The binder in this study covers one face of a long helix on its target, RNA polymerase sigma factor 70 region 4 type 2 domain-containing protein, along with the loop leading into that helix. Small and nonpolar side chains line the middle of this surface, with charged ones toward either end.

Target sequence: MDEKTRTRVGGPEDPREGLEAVVALRRTLEALEAAQVENAFVAGWSWARIAEVLGVSRQAVHKKHAGRIRARYPGQPPGGKGGDA

Starting binder, a 92-residue helical miniprotein: MIIDEIEELIKEVDELIERVREELKDDEDAEELVGQIEETKKMLKKFRERLKKNPEYESSPAAKSHLSLLRLNKELNEALFEALKEQAKKKQ

Structure prediction before any mutation:
Amino acid sequence: MDEKTRTRVGGPEDPREGLEAVVALRRTLEALEAAQVENAFVAGWSWARIAEVLGVSRQAVHKKHAGRIRARYPGQPPGGKGGDA
Amino acid sequence: MIIDEIEELIKEVDELIERVREELKDDEDAEELVGQIEETKKMLKKFRERLKKNPEYESSPAAKSHLSLLRLNKELNEALFEALKEQAKKKQ
């Protein structure tokens, strides 16, 4: 990175703030995902069904969300009362 | 003007924080939500100061895109708030 490029840090089109906004949005979206996975679990969805909608593997959903959700709902199996997957 | 929209968003963010603290009192997820909303407020204030120092930036596509990202973040925090409220009812 040359000196001219460094002196433009913080200028009108400096990408830092835009990237920081993307990071903040991703963090909020991750929190919202966690809340919606929990809603689906409570509604009786299996991990497989949740993963299918999210476009990720069942293992990824389980690794990311299962510990927290099972701690909050310790009597409810995935795909519980009404799950059809 | 983008600065006017930022001032409006800051006001909306302050109101959202107040509602979260009032309606989700003692909820285990409320502190994290407030923290995320406070971060959005910080970003809005930084952006406001940058626009004040660089008036030519306010009309740029980059500034409009930046505002859109922060507005969307606030809207997602509102959606998270609603989801947490619903979950709090079920934990009763």
């Amino acid at each position: 990175m040359d000196e001219k490029t460094r002196t433009r840090v913080g200028g009108p089109e400096d990408p830092r703030e835009g990237l920081e906004a993307v990071v903040a949005l991703r963090r909020t979206l991750e929190a919202l995902e966690a809340a919606q996975v929990e809603n689906a679990f409570v509604a009786g969805w299996s991990w497989a069904r949740i993963a299918e909608v999210l476009g990720v593997s069942r293992q990824a959903v389980h690794k990311k969300h299962a510990g927290r959700i099972r701690a909050r709902y310790p009597g409810q199996p995935p795909g519980g009362k009404g799950g059809d997957a | 003007m983008i600065i006017d929209e930022i001032e409006e968003l800051i006001k909306e963010v302050d109101e959202l924080i107040e509602r979260v603290r009032e309606e989700l009192k003692d909820d285990e997820d409320a502190e994290e939500l407030v923290g995320q909303i406070e971060e959005t407020k910080k970003m809005l204030k930084k952006f406001r100061e940058r626009l004040k120092k660089n008036p030519e930036y306010e009309s740029s596509p980059a500034a409009k895109s930046h505002l859109s990202l922060l507005r969307l973040n606030k809207e997602l925090n509102e959606a998270l708030f609603e989801a947490l409220k619903e979950q709090a009812k079920k934990k009763q």

Every structure and binding effect described here is computed rather than measured. Each design makes one mutation in the binder and is compared with the parent, the best design up to that point.

## Asparagine at 66

What happens on changing histidine 66 to asparagine? This histidine, on the binder's fourth helix, rests against target Glu17.

Result: Predicted binding is about the same, and the parent stays. Asn66 adds a hydrogen bond to Glu17, perhaps offset by binder Asn73 losing its bond to the target backbone.

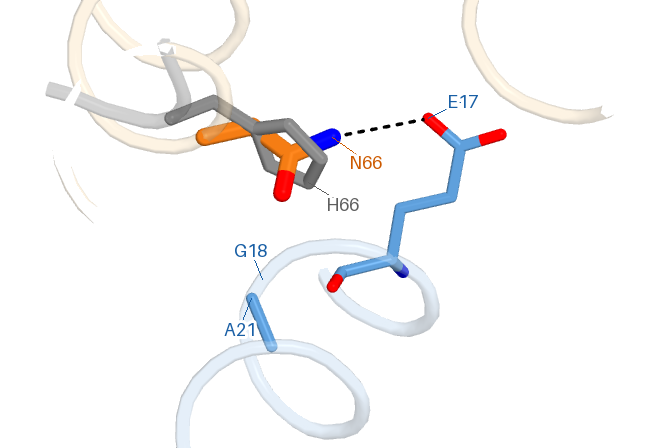
Histidine 66 to asparagine near target Glu17, Gly18 and Ala21, with the old side chain gray, the new one orange and target residues blue. In every panel, a dashed line is a polar contact in that particular model; some don't hold up in repeat predictions, and the text doesn't count them.

## Arginine at 90

How does lysine 90 to arginine fare? Near the end of the fourth helix, the lysine lies against target Val42.

Result: Predicted binding is stronger, and this design becomes the parent. Arg90 keeps the Val42 contact and hydrogen-bonds to target Asn39. Its long reach and broad polar tip may help in this setting.

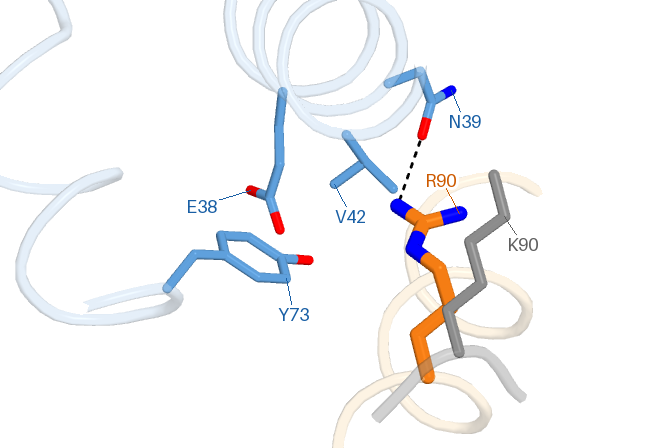
Lysine 90 to arginine, with target Glu38, Asn39, Val42 and Tyr73.

## Methionine at 80

What does leucine 80 to methionine do? The leucine sits on the fourth helix against target Ala31 and Leu32.

Result: The mutation is predicted to be damaging and is dropped. Met80 keeps both neighbors and reaches target Ala35, but leucine's compact, branched shape probably fits this nonpolar patch better.

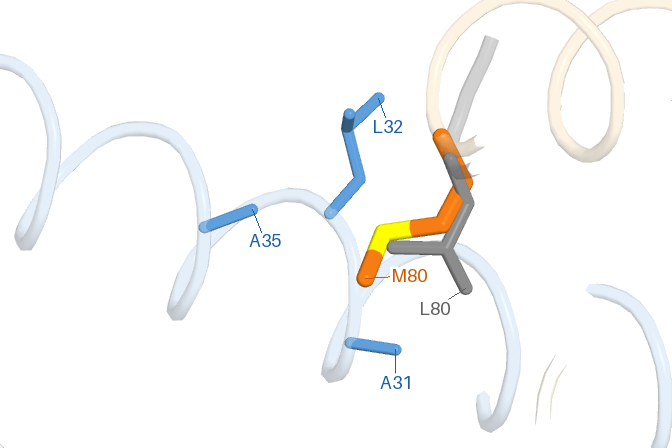
Leucine 80 to methionine, with target Ala31, Leu32 and Ala35.

## Glutamate at 91

What follows from a charge reversal, lysine 91 to glutamate? The lysine lies close to the likewise positive target Arg72.

Result: Predicted binding is weaker, so lysine stays. Glu91 forms a salt bridge with Arg72, but it also approaches negative target Glu38, and binder Glu28 loses its own bridge to Arg72. Those costs may outweigh the new pairing.

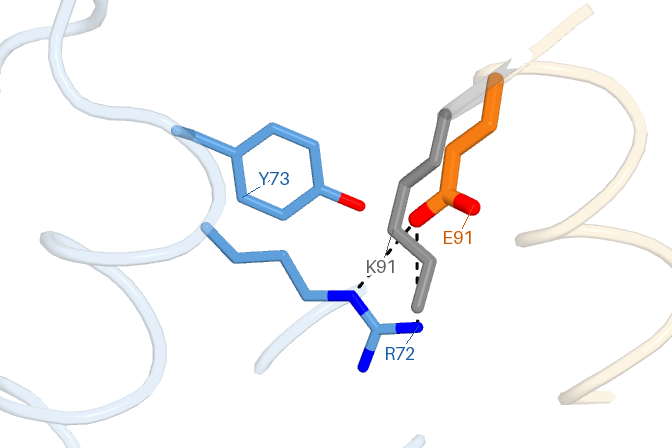
Lysine 91 to glutamate, with target Arg72 and Tyr73.

## Glutamine at 90

How does the interface respond to arginine 90 to glutamine? The arginine hydrogen-bonds to target Asn39 and touches Val42.

Result: This change is predicted to be damaging, and arginine remains. Gln90 still touches Val42 but makes no bond to Asn39. The shorter side chain may cover this end of the site less well.

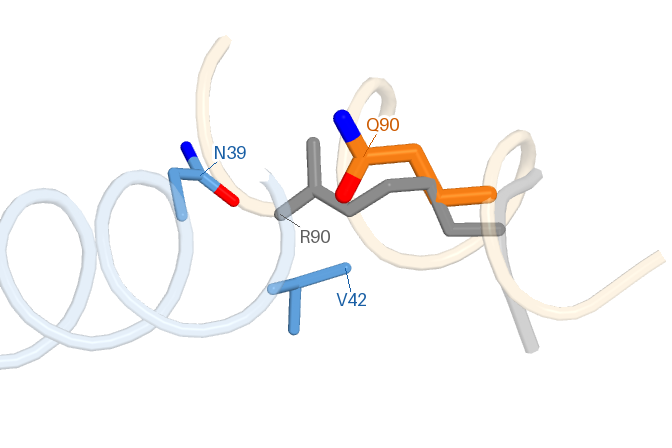
Arginine 90 to glutamine beside target Asn39 and Val42, with the old binder superimposed on the new pose.

## Aspartate at 66

What about histidine 66 to aspartate? The parent still has histidine against target Glu17.

Result: The mutation is predicted to be advantageous and is carried forward. Asp66 only grazes target Gly18. Elsewhere, binder Gln36 bonds to target Thr28 and binder Leu69 meets target Val22, while binder Arg50 and Asn54 lose packing against target Pro12. The binder may settle differently, but no direct contact explains the gain.

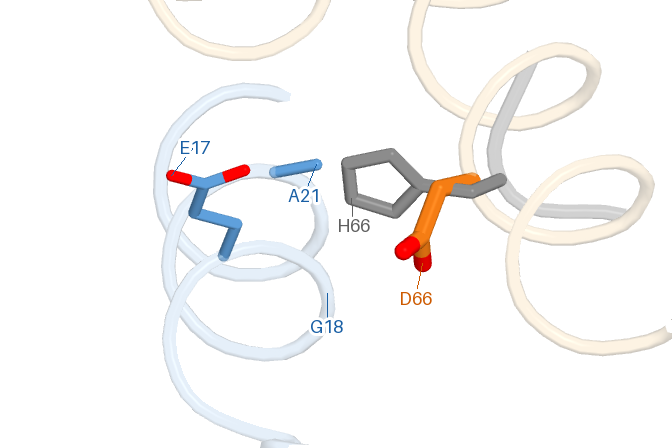
Histidine 66 to aspartate, with target Glu17, Gly18 and Ala21.

## Arginine at 46

What is the effect of lysine 46 to arginine? From the second helix, this lysine touches target Glu17 and forms a salt bridge with Glu20.

Result: The swap is predicted to be tolerated, and the parent stands. Arg46 gives up the Glu17 contact but keeps the bridge, suggesting that either positive side chain serves.

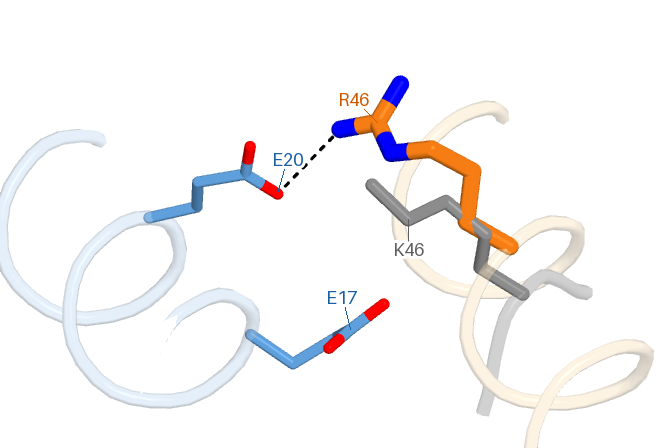
Lysine 46 to arginine, with target Glu17 and Glu20.

## Arginine at 73

How does asparagine 73 to arginine play out? Midway along the fourth helix, the asparagine hydrogen-bonds to the backbone of target Ala21 and Leu25 and rests on Leu25.

Result: Predicted binding is much weaker, and the design is discarded. Arg73 touches target Ala24 and Leu25 and bonds to Thr28, but the backbone bonds vanish and its charge lands near target Arg27. Repulsion and extra bulk are likely causes.

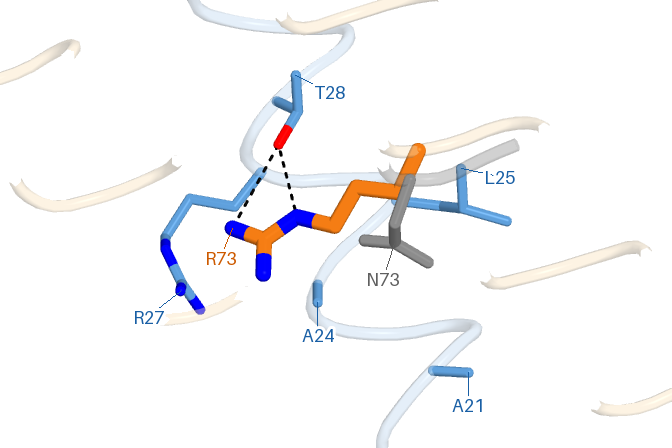
Asparagine 73 to arginine, with target Ala21, Ala24, Leu25, Arg27 and Thr28.

## Valine at 76

What comes of leucine 76 to valine? One helical turn further on, the leucine contacts target Thr28 and Leu29.

Result: Predicted binding hardly changes, so leucine stays. Val76 keeps both contacts and adds target Leu25. A smaller nonpolar side chain apparently covers this patch adequately.

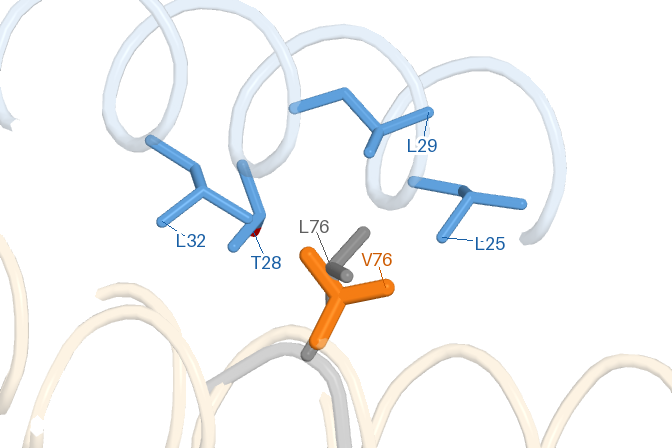
Leucine 76 to valine, with target Leu25, Thr28, Leu29 and Leu32.

## Glutamine at 77

What happens with asparagine 77 to glutamine? This fourth-helix asparagine only brushes target Thr28.

Result: The mutation is predicted to be advantageous, giving a new parent. Gln77 also just brushes Thr28, so its own contacts offer no explanation. Binder Met43, Leu69 and Asn73 gain packing on target Glu20, Leu25 and Ala24, respectively, while some other contacts disappear. The benefit may be indirect, perhaps because glutamine suits a helix better than asparagine does.

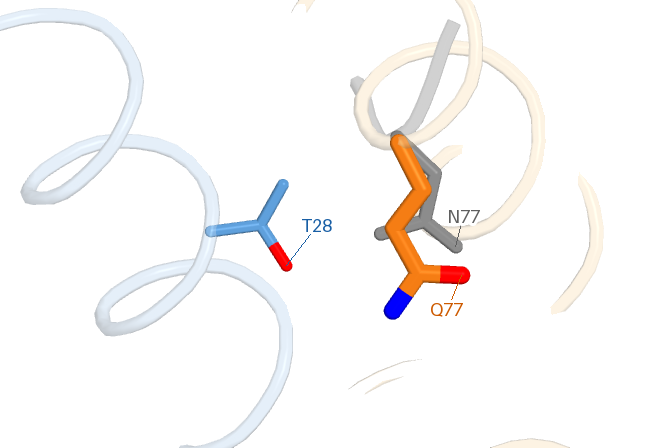
Asparagine 77 to glutamine, with target Thr28.

## Arginine at 91

How does lysine 91 to arginine compare? The lysine still sits near target Arg72.

Result: Arginine is predicted to be tolerated but is not adopted. It forms a salt bridge with target Glu38 while remaining close to Arg72, so attraction and repulsion may roughly balance.

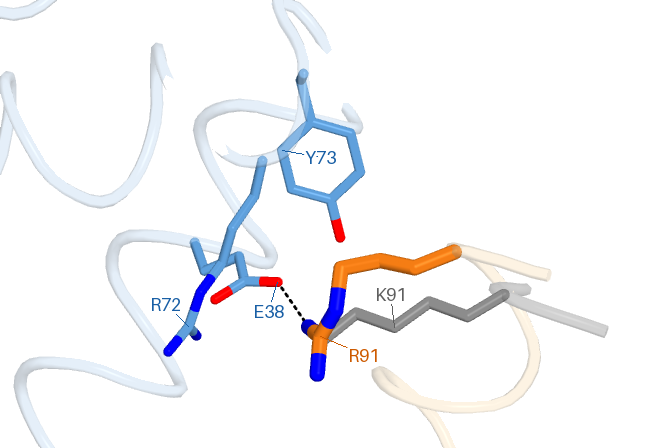
Lysine 91 to arginine, with target Glu38, Arg72 and Tyr73.

## Phenylalanine at 80

What does leucine 80 to phenylalanine bring? The leucine lies against target Ala31 and Leu32.

Result: Predicted binding weakens, and leucine is retained. Like methionine, Phe80 extends to target Ala35. Binder Leu76 loses contact with target Leu29 and Leu32, and binder Gln87 loses its bond to target Asn39. The ring may be pushing its neighbors out of place.

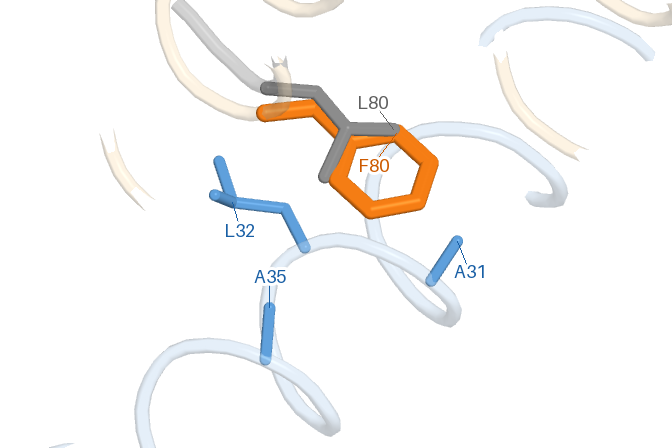
Leucine 80 to phenylalanine, with target Ala31, Leu32 and Ala35.

## Tyrosine at 90

What about arginine 90 to tyrosine? The arginine contacts target Val42 and bonds to Asn39.

Result: Predicted binding holds level, leaving the parent in place. Tyr90 lies on Val42, and the backbone of binder Ala83 picks up a bond to Asn39. That bond or the broad ring may compensate for losing arginine.

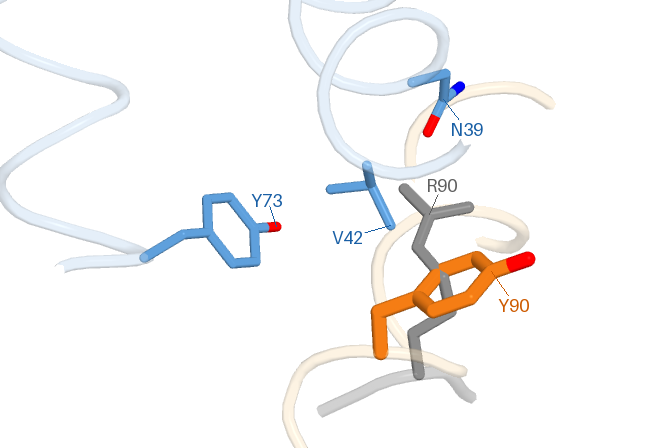
Arginine 90 to tyrosine, with target Asn39, Val42 and Tyr73.

## Isoleucine at 83

How does alanine 83 to isoleucine fare? This small fourth-helix residue makes only glancing contact with target Ala35 and Gln36.

Result: Predicted binding is stronger, and this design takes over as parent. Ile83 packs against target Gln36, although binder Gln87 loses contact with target Glu38. The larger nonpolar side chain probably fills space that alanine leaves open.

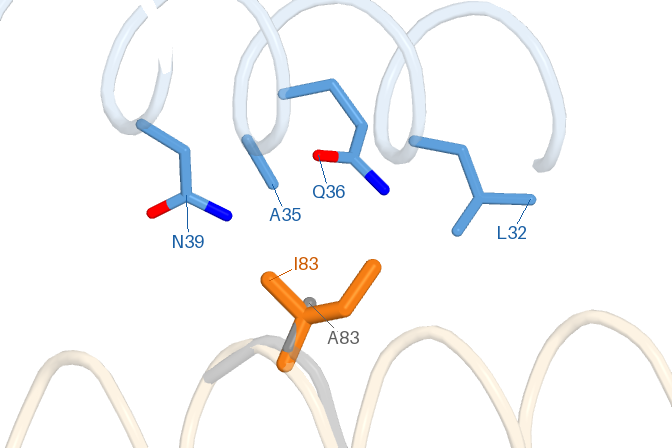
Alanine 83 to isoleucine, with target Leu32, Ala35, Gln36 and Asn39.

## Tyrosine at 87

What is the effect of glutamine 87 to tyrosine? A turn beyond Ile83, the glutamine hydrogen-bonds to target Asn39 and the backbone of Ala35.

Result: The mutation is predicted to be severely damaging and is rejected. Tyr87 keeps a backbone bond and lies across target Ala35, Glu38 and Asn39, but the bond to Asn39 is gone. Binder Lys91 also loses a salt bridge with Glu38. The bulky ring probably disrupts this polar network.

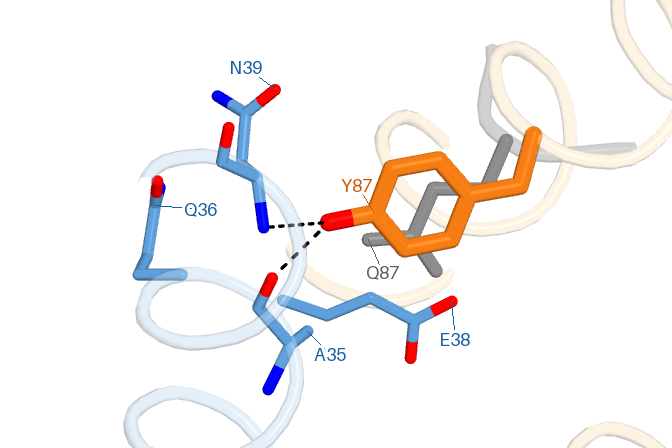
Glutamine 87 to tyrosine, with target Ala35, Gln36, Glu38 and Asn39.

## Lysine at 90

What happens on reverting arginine 90 to lysine? The arginine still engages target Asn39 and Val42.

Result: The reversion is predicted to be tolerated, and arginine stays. Lys90 makes no lasting target contact, so the contacts do not explain the tie. Arginine's earlier advantage may depend on the surrounding sequence, which has since changed.

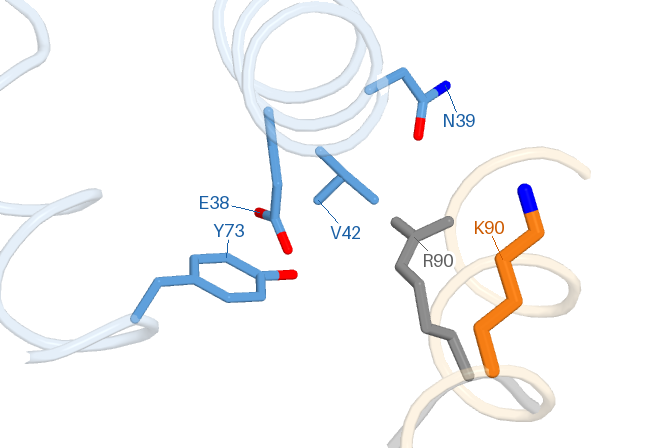
Arginine 90 to lysine, with target Glu38, Asn39, Val42 and Tyr73.

## Isoleucine at 70

What does leucine 70 to isoleucine do? This fourth-helix leucine skims target Ala21.

Result: Little changes in predicted binding, and the parent is kept. Ile70 also skims Ala21, probably too lightly for its shape to matter.

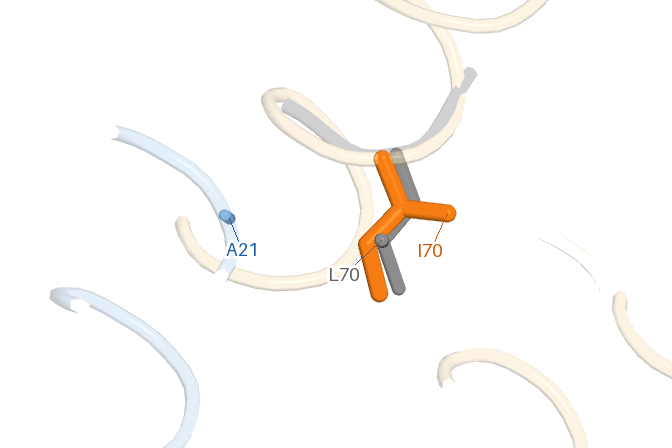
Leucine 70 to isoleucine, with target Ala21.

## Arginine at 46, in a different parent

How does lysine 46 to arginine behave with Gln77 and Ile83 present? The lysine touches target Glu17 and pairs with Glu20.

Result: It is again predicted to be tolerated and is not adopted. Arg46 keeps the Glu20 bridge and leaves Glu17, which binder Phe47 and Asp66 now touch. The conserved charge likely accounts for the tie.

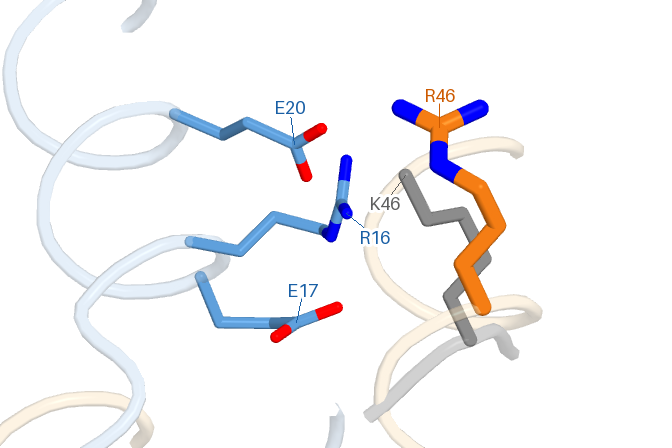
Lysine 46 to arginine, with target Arg16, Glu17 and Glu20.

## What this target wants

The best design combines histidine 66 to aspartate, asparagine 77 to glutamine, alanine 83 to isoleucine and lysine 90 to arginine. Its predicted binding is much stronger than that of the starting binder, and its interface is modelled with confidence.

Final sequence: MIIDEIEELIKEVDELIERVREELKDDEDAEELVGQIEETKKMLKKFRERLKKNPEYESSPAAKSDLSLLRLNKELQEALFEILKEQAKRKQ

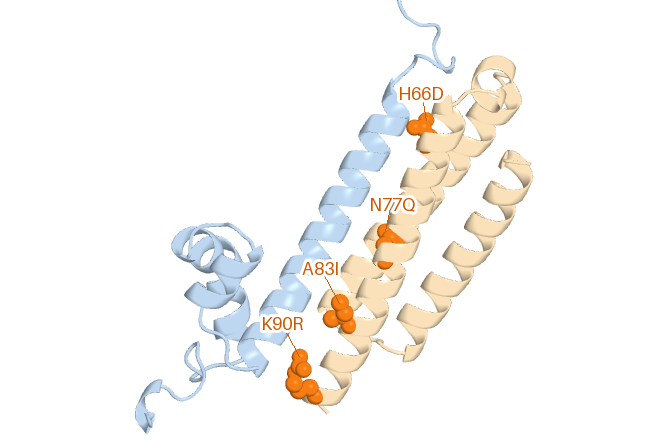
The whole final complex, with the target pale blue, the binder pale orange and side chains that differ from the start shown as orange spheres.

The predictions favor a nonpolar stripe along the binder's fourth helix. Leu69, Leu72, Leu76 and Leu80 cover the target from Ala21 to Leu32, and Ile83 extends the stripe to target Gln36. Valine can serve at 76, while leucine is preferred at 80. Compact polar side chains suit the hydrogen-bonding positions, with binder Asn73 facing target Thr28 and binder Gln87 facing target Ala35 and Asn39.

Positive charge complements the target's acidic patches in the model. Binder Lys46 pairs with target Glu20, Arg50 with Glu17, and Lys91 with Glu38, and arginine also serves at 46 and 91. Binder Arg50, Asn54, Glu56 and Tyr57 hold the target's loop, though none was varied. Position 90 suits arginine, with tyrosine and lysine matching it in later parents. Asp66 and Gln77 are favored despite little direct contact.

Above all, the predictions argue against arginine at 73 and tyrosine at 87. They also disfavor methionine or phenylalanine at 80, glutamine at 90 and glutamate at 91. Several of these add contacts yet weaken predicted binding, so judge a new side chain by what it displaces as well as what it touches.